# A nanobody against the helix and strand face of a DUF1330 protein

A lysine on one strand of the target is the most distinctive residue of this site. The starting nanobody surrounds it with hydrogen bonds from CDR1 and CDR3, while its aromatic side chains lie against a neighboring helix. The target is a DUF1330 domain-containing protein from Cellvibrionaceae.

Target sequence: MRSYIHVDVNIKDMERFKEYAARIPEIIEKHGGRYIVKGAEPKVIRSSDRIPQYVVVIEFPSVENADNFIKERESFGLTELFNQSTEGRILSVEGCI

Starting nanobody: QVQLVESGGGLVQAGGSLRLSCAASGFTTDNYLLWWYRQAPGKEREWVAAITVRSGNTWYADSVKGRFTISRDNAKNTVYLQMNSLKPEDTAVYYCNVLDLGTPRGNVFYWGQGTQVTVSA

Backbone model:
Amino acid sequence: MRSYIHVDVNIKDMERFKEYAARIPEIIEKHGGRYIVKGAEPKVIRSSDRIPQYVVVIEFPSVENADNFIKERESFGLTELFNQSTEGRILSVEGCI
Amino acid sequence: QVQLVESGGGLVQAGGSLRLSCAASGFTTDNYLLWWYRQAPGKEREWVAAITVRSGNTWYADSVKGRFTISRDNAKNTVYLQMNSLKPEDTAVYYCNVLDLGTPRGNVFYWGQGTQVTVSA
């Protein structure tokens, strides 16, 4: 089963976000990830909560690949950098195919 | 080929106004972020303002809030920096910088060559 990292965020700190955006693709690729939705601003159909500026979906070959990506992302301090630069959420979801 | 060209710089007296332009070409979508930076002689390059080109969300450095306005004209693929109430300390080369979020691999940054702004006392 493929696994998906879903991100929806509003950018608070454009300078920190820029640093994160420069550093994260290398780690995504190392763990076999690829962007399938990248920075697209959503058309709002319905929302009962925050409306995100950006939605990113990263596809990984397996849950293990996604988990290893999250671990390495954290080990390089990129979790903290992203959390300081944004408001929103990151979800890991197993796919159905 | 992506290219960014700044224009609109010049010499102006303190209290005056200028509008800078960053004309973008070679992008396949409007899904990019754009920053204005400036660099004064002997100083580090510093961030000034930013915009999401598709949606028009904006951010400003504290030093320019209330004086500078970033905007876009997507029909012309151009981002503007309207600079009002200019001060001698605004003297710098102004650069636009873009992150293209429309590419499927990596995050690619592009820089323009800069435009000179000189504010005389």

That lysine is target K38. Numbering runs sequentially along each chain and follows no antibody scheme. All structures and outcomes here are predictions from a structural model, plausible but not checked by experiment.

## The nonpolar center and the target helix

Round 1 makes L33D in CDR1, where the leucine rests against target Y54. The mutation is computed to be strongly unfavorable, and the model finds no reliable placement for the nanobody. A carboxylate is costly to strip of water, and these largely nonpolar surroundings probably offer little in return.

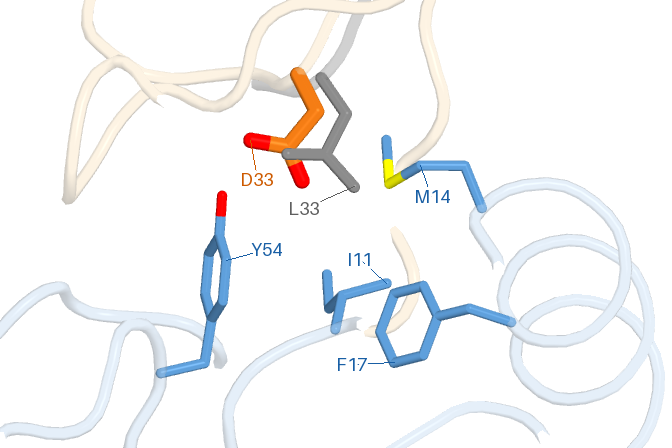
Binder L33D, laid onto the earlier pose near target I11, M14, F17 and Y54, with the old side chain gray, the new one orange and the target's residues blue. These views use one predicted model apiece and draw its polar contacts as dashes; the text follows the consensus of the predictions, so the two can differ.

Round 2 combines W35D, W59S and L101Y. Binder W35 lies against target M14 and K18, and binder L101 against target Y54. Binder W59 touches target I11, M14 and Q53 and hydrogen bonds to the I11 backbone. Predicted binding is greatly reduced, and no dependable complex emerges. Removing both indoles probably strips away much of the cover over target M14, although the three mutations cannot be judged separately.

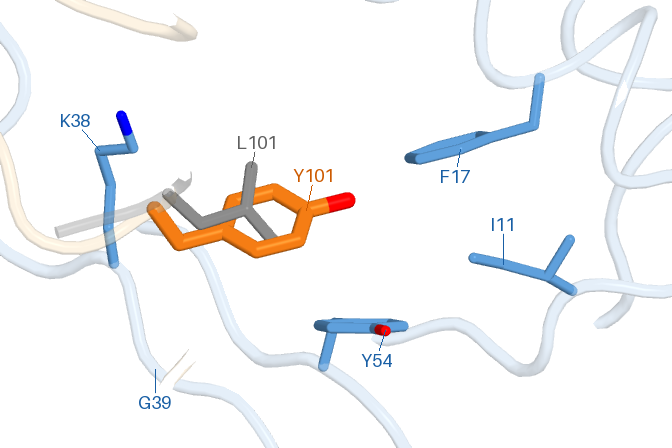
Binder L101Y with target I11, F17, K38, G39 and Y54.

Round 3, again on the starting design, makes F109Q in CDR3, replacing a ring that sits on K18 and A22 of the target helix. The predicted effect is strongly negative. The glutamine makes no lasting contact, and binder A50 loses touch with target M14. A flexible amide is likely a poor substitute for a flat ring against an alanine methyl and the aliphatic stem of a lysine.

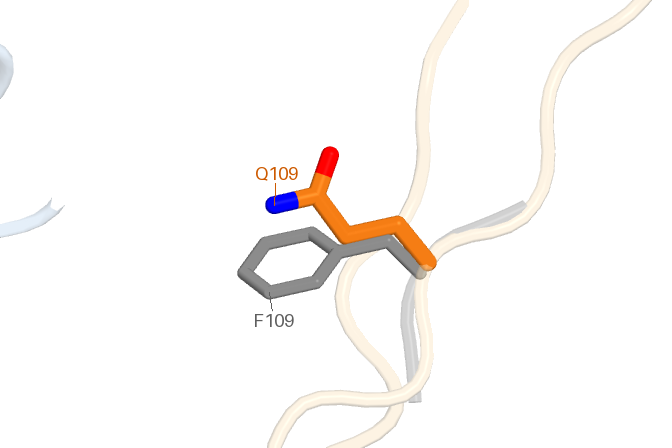
Binder F109Q, with the old binder laid onto the new pose and no target residue near enough to draw.

Round 4 makes L33F, exchanging the leucine beside target Y54 for an aromatic residue. Predicted binding is improved, and this becomes the best design so far. The phenylalanine keeps target Y54 and also reaches I11, M14 and F17. It appears to fill a hydrophobic hollow between helix and strands that leucine only partly occupies.

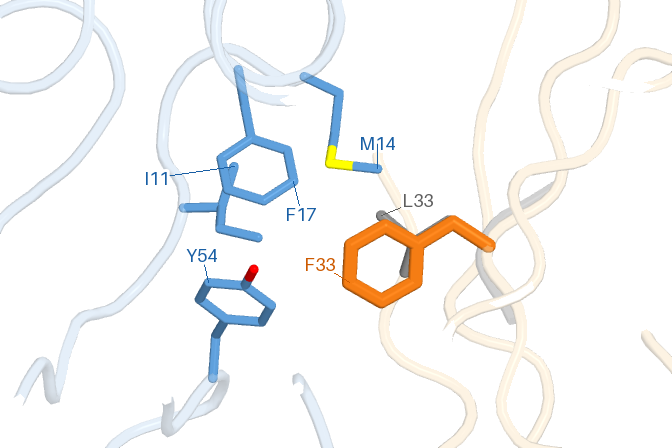
Binder L33F among target I11, M14, F17 and Y54.

## CDR2 and the target loop

Round 5 brings together F33W, S55N and G106S. Binder F33 occupies the hollow, S55 touches and hydrogen bonds to target E41, and the binder's G106 backbone bonds to target K38. The combination is predicted to be damaging and is dropped. Each new residue keeps its predecessor's partners, and N55 adds a backbone hydrogen bond to target E41, but binder Y37 no longer leans on target K18. The larger indole may disturb the fit, though the contacts do not single out a cause.

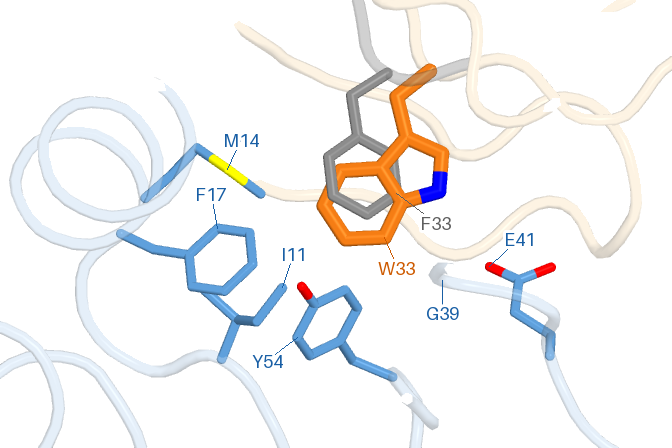
Binder F33W with target I11, M14, F17, G39, E41 and Y54.

Round 6 makes T29N, T52L and S55G. Neither threonine holds a steady contact in the best design so far, while the serine bonds to target E41. This set is computed to be favorable, and all three mutations are carried forward. Binder L52 now meets target A40 and Q53, and binder R54 also settles against A40. Binder G55 only grazes target E41, and binder N29 has no lasting partner. Nonpolar packing on the target loop plausibly outweighs the lost hydrogen bond, but no variant tests the leucine alone.

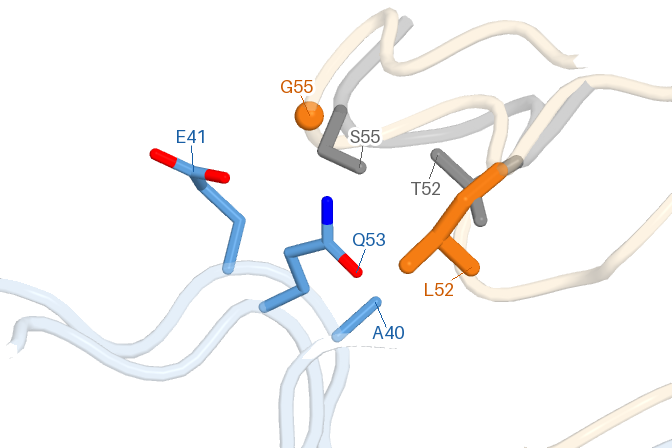
Binder T52L and S55G beside target A40, E41 and Q53.

## The aromatic flanks

Round 7 introduces W59I, P104L and F109R. Binder W59 covers target I11 and M14 and bonds to the I11 backbone, P104 brushes target Y35, and F109 lies along target K18, A21 and A22. Predicted binding falls sharply, leaving no trustworthy pose to inspect. Losing aromatic rings on both flanks is a likely reason, and an arginine near target K18 could add charge repulsion.

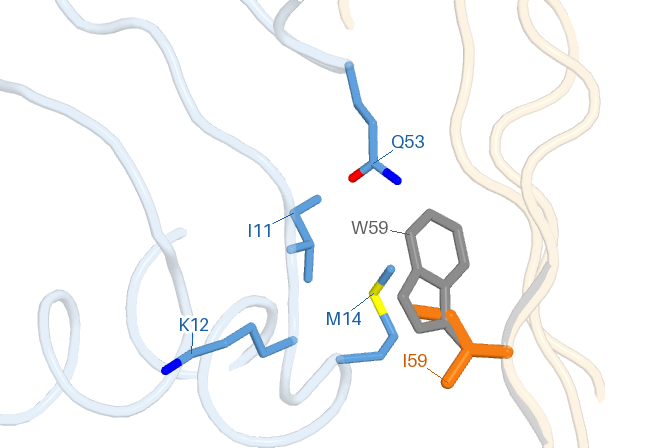
Binder W59I, laid onto the earlier pose, with target I11, K12, M14 and Q53.

Round 8 makes N57V, W59L and L101I. Binder N57 touches and hydrogen bonds to target Q53, W59 engages target I11 and M14, and L101 contacts target K38 and Y54. Together they are predicted to be severely damaging. The isoleucine keeps the same partners, but V57 touches target Q53 without a hydrogen bond, and L59 retains only target M14. Binder L52 and R54 leave target A40, while the backbones of binder R54 and G56 bond to target E41. Aliphatic side chains cannot replace the hydrogen bonds of an amide or an indole, which may explain part of the loss.

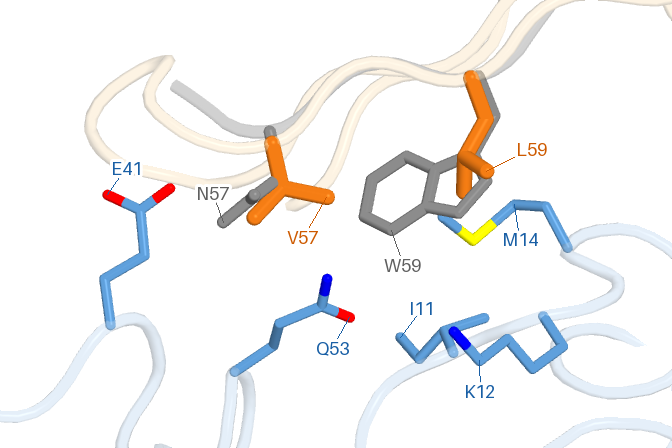
Binder W59L and N57V with target I11, K12, M14, E41 and Q53.

## CDR3 around target K38

Round 9 tries L99F, at a leucine that only just reaches target A21. The predicted effect is negative, so the leucine stays. The ring does rest on target A21, and the backbone of binder R105 gains a hydrogen bond to target K38. These added contacts do not explain the result.

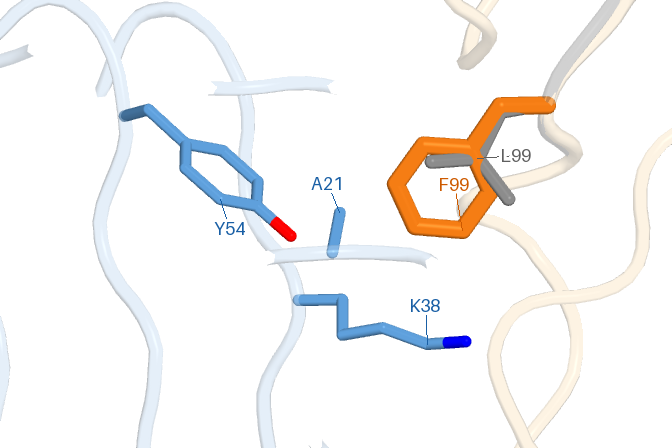
Binder L99F near target A21, K38 and Y54.

Round 10 combines N31D, G106A and N107S. Binder N31 bonds to the backbone of target K38, and G106 bonds to that lysine through its own backbone. Binder N107 lies against target P25 and Y35 and hydrogen bonds to Y35, K38 and the A21 backbone. The set is computed to be highly unfavorable.

Binder D31 forms a salt bridge with target K38, but A106 loses contact and S107 bonds only to the backbone of target A22. Elsewhere in the binder, L99 meets target A21, the L101 backbone bonds to target K38, and L52 leaves target A40. The new charge pair apparently cannot make up for the disrupted CDR3 network.

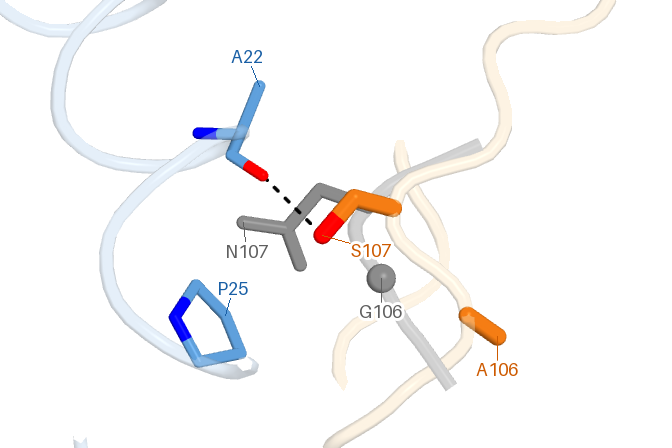
Binder N107S and G106A, with the old binder laid onto the new pose, beside target A22 and P25.

Round 11 makes G102S, at a CDR3 glycine with no steady target partner. Predicted binding is essentially unchanged, and the best design so far keeps its glycine. The serine finds no partner either, which suggests that the loop simply has room for a small side chain here.

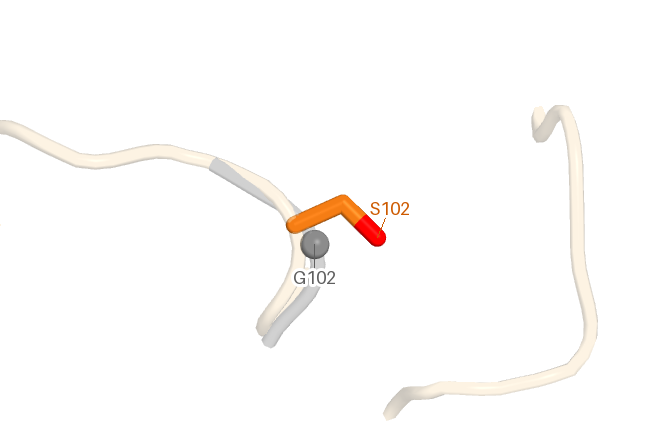
Binder G102S, with no target residue close enough to draw.

## The polar edges at target E41 and K18

Round 12 makes D30N, G55S and G102S. Binder D30 and G102 have no lasting contacts, and G55 skims target E41. The trio is predicted to be advantageous and becomes the best design so far. The restored S55 touches target E41 and now bonds to the A40 backbone. Binder R54 trades its contact with target A40 for a salt bridge to E41. Target K38 gains a bond from the backbone of binder R105 and loses the one from binder N31.

Binder N30 and S102 make no steady contacts, and G102S alone has little predicted effect. Serine 55 is therefore a plausible contributor, but removing the charge at binder position 30 could also matter.

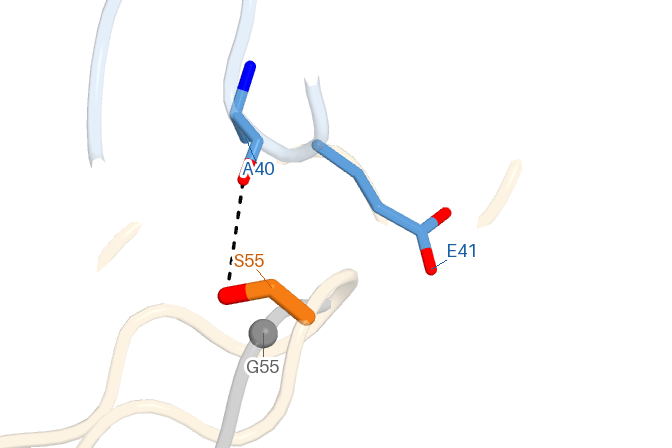
Binder G55S beside target A40 and E41.

Round 13 tests N97W, replacing an asparagine that hydrogen bonds to target K18. Predicted binding is reduced, and the asparagine is kept. The tryptophan lies against the lysine, but the hydrogen bond is gone. The lysine's ammonium group probably prefers an oxygen acceptor here, which an indole cannot supply.

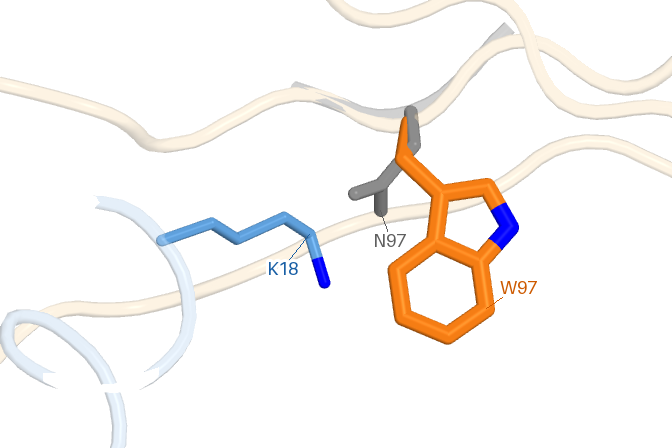
Binder N97W next to target K18.

## The hollow between helix and strands

Round 14 makes F33W alone, where phenylalanine contacts target I11, M14, F17 and Y54. The mutation is computed to be unfavorable. Tryptophan touches the same residues, binder W59 gains target Q53, and the backbone of binder G106 bonds to target E29. However, binder L52 loses target A40, and binder R54 loses target E41, salt bridge included. The bulkier ring seems to shift the nanobody enough to loosen CDR2.

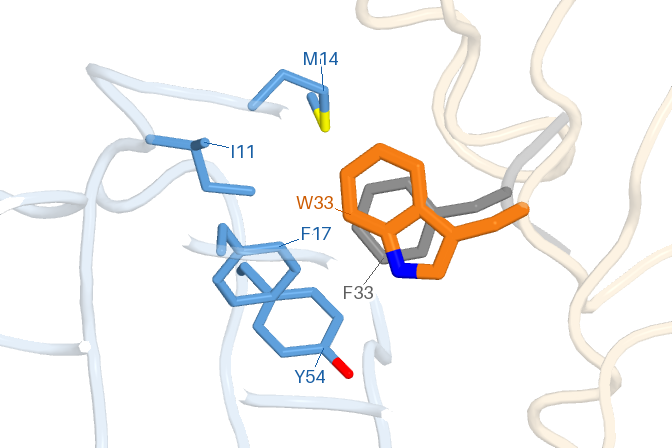
Binder F33W among target I11, M14, F17 and Y54.

Round 15 makes F33Y, adding a hydroxyl to the phenylalanine in that same hollow. The predicted effect is strongly negative. The ring keeps its neighbors, and CDR3 gains contacts with target G39, K38 and E29, but binder L52 and R54 again let go of the target loop. The contacts alone do not explain why tyrosine fares worse than tryptophan. Burying a hydroxyl without a partner is a reasonable guess.

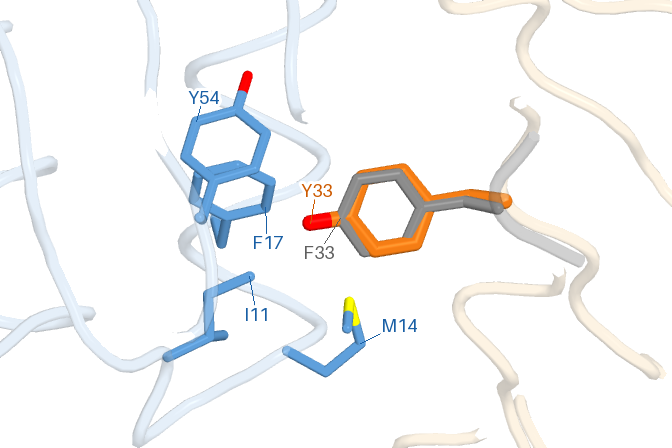
Binder F33Y with target I11, M14, F17 and Y54.

Round 16 combines F33W, S55V and W59Y. Binder F33 fills the hollow, S55 touches target E41 and bonds to the A40 backbone, and W59 covers target I11 and M14 and bonds to the I11 backbone. Predicted binding is greatly reduced. Binder W33 misses target F17, while V55 and Y59 keep their packing but lose the hydrogen bonds. Binder L52 and R54 also disengage from the target loop. Since F33W alone costs less, one or both of the other mutations probably add to the penalty.

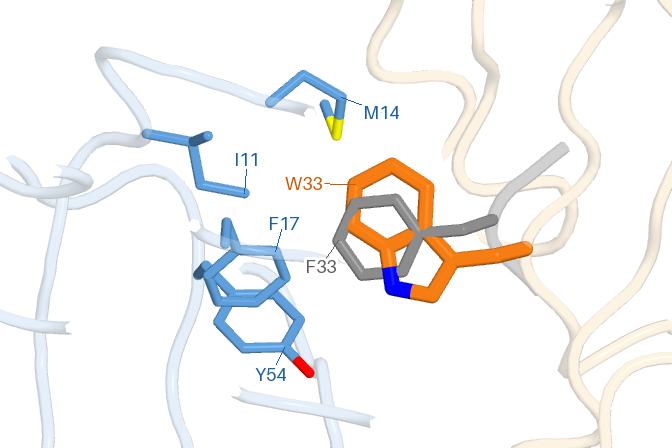
Binder F33W shown against target I11, M14, F17 and Y54.

Round 17 makes F33L, putting the original leucine in place of the ring that touches target I11, M14, F17 and Y54. The reversion is predicted to be damaging. Leucine makes only glancing contact with target M14 and F17, and CDR2 loses its hold on target A40 and its salt bridge to E41. This agrees with round 4 and suggests that leucine underfills the hollow.

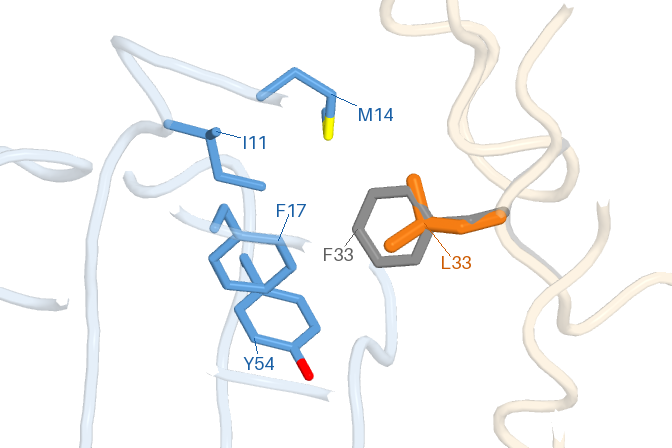
Binder F33L among target I11, M14, F17 and Y54.

## The whole interface

The best design overall comes from round 12. It carries T29N, D30N, L33F, T52L and G102S, with position 55 back at serine. Its predicted binding is greatly improved over the start, and its interface is modelled with confidence.

Final nanobody: QVQLVESGGGLVQAGGSLRLSCAASGFTNNNYFLWWYRQAPGKEREWVAAILVRSGNTWYADSVKGRFTISRDNAKNTVYLQMNSLKPEDTAVYYCNVLDLSTPRGNVFYWGQGTQVTVSA

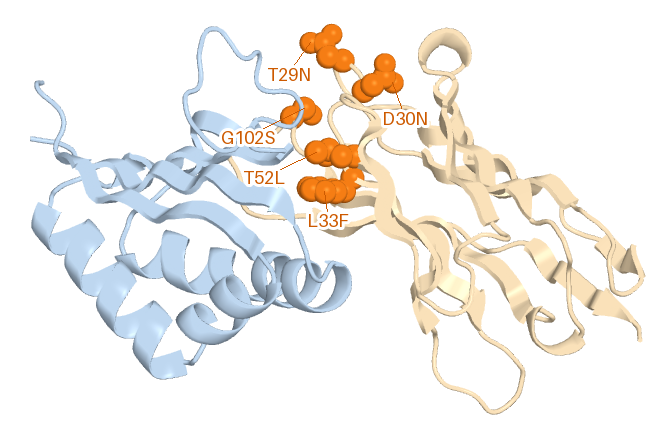
The whole final complex, with the target pale blue, the binder pale orange and the side chains that differ from the start as orange spheres.

The predictions favor phenylalanine at binder position 33, in the hollow formed by target I11, M14, F17 and Y54. Leucine appears too small, tryptophan too bulky, and tyrosine and aspartate too polar. Along the target helix they favor aromatic cover from binder W35, W47, W59 and F109, though only F109 is tested alone. Target K18 is best served by a hydrogen bond acceptor such as binder N97, supported by binder Y37.

Around target K38, the favored design keeps its CDR3 backbone hydrogen bonds, with glycine at 106 and asparagine at 107. At target A40 and E41, it offers a nonpolar L52, a positive R54 and a small polar S55. The evidence for both regions comes from modelled contacts and combined mutations, so it is less specific.

The predictions argue against large rings at binder positions 97 and 99, and against sets of mutations that remove W59 or N107. A new contact is not enough by itself, since several variants gain one and still have weaker predicted binding.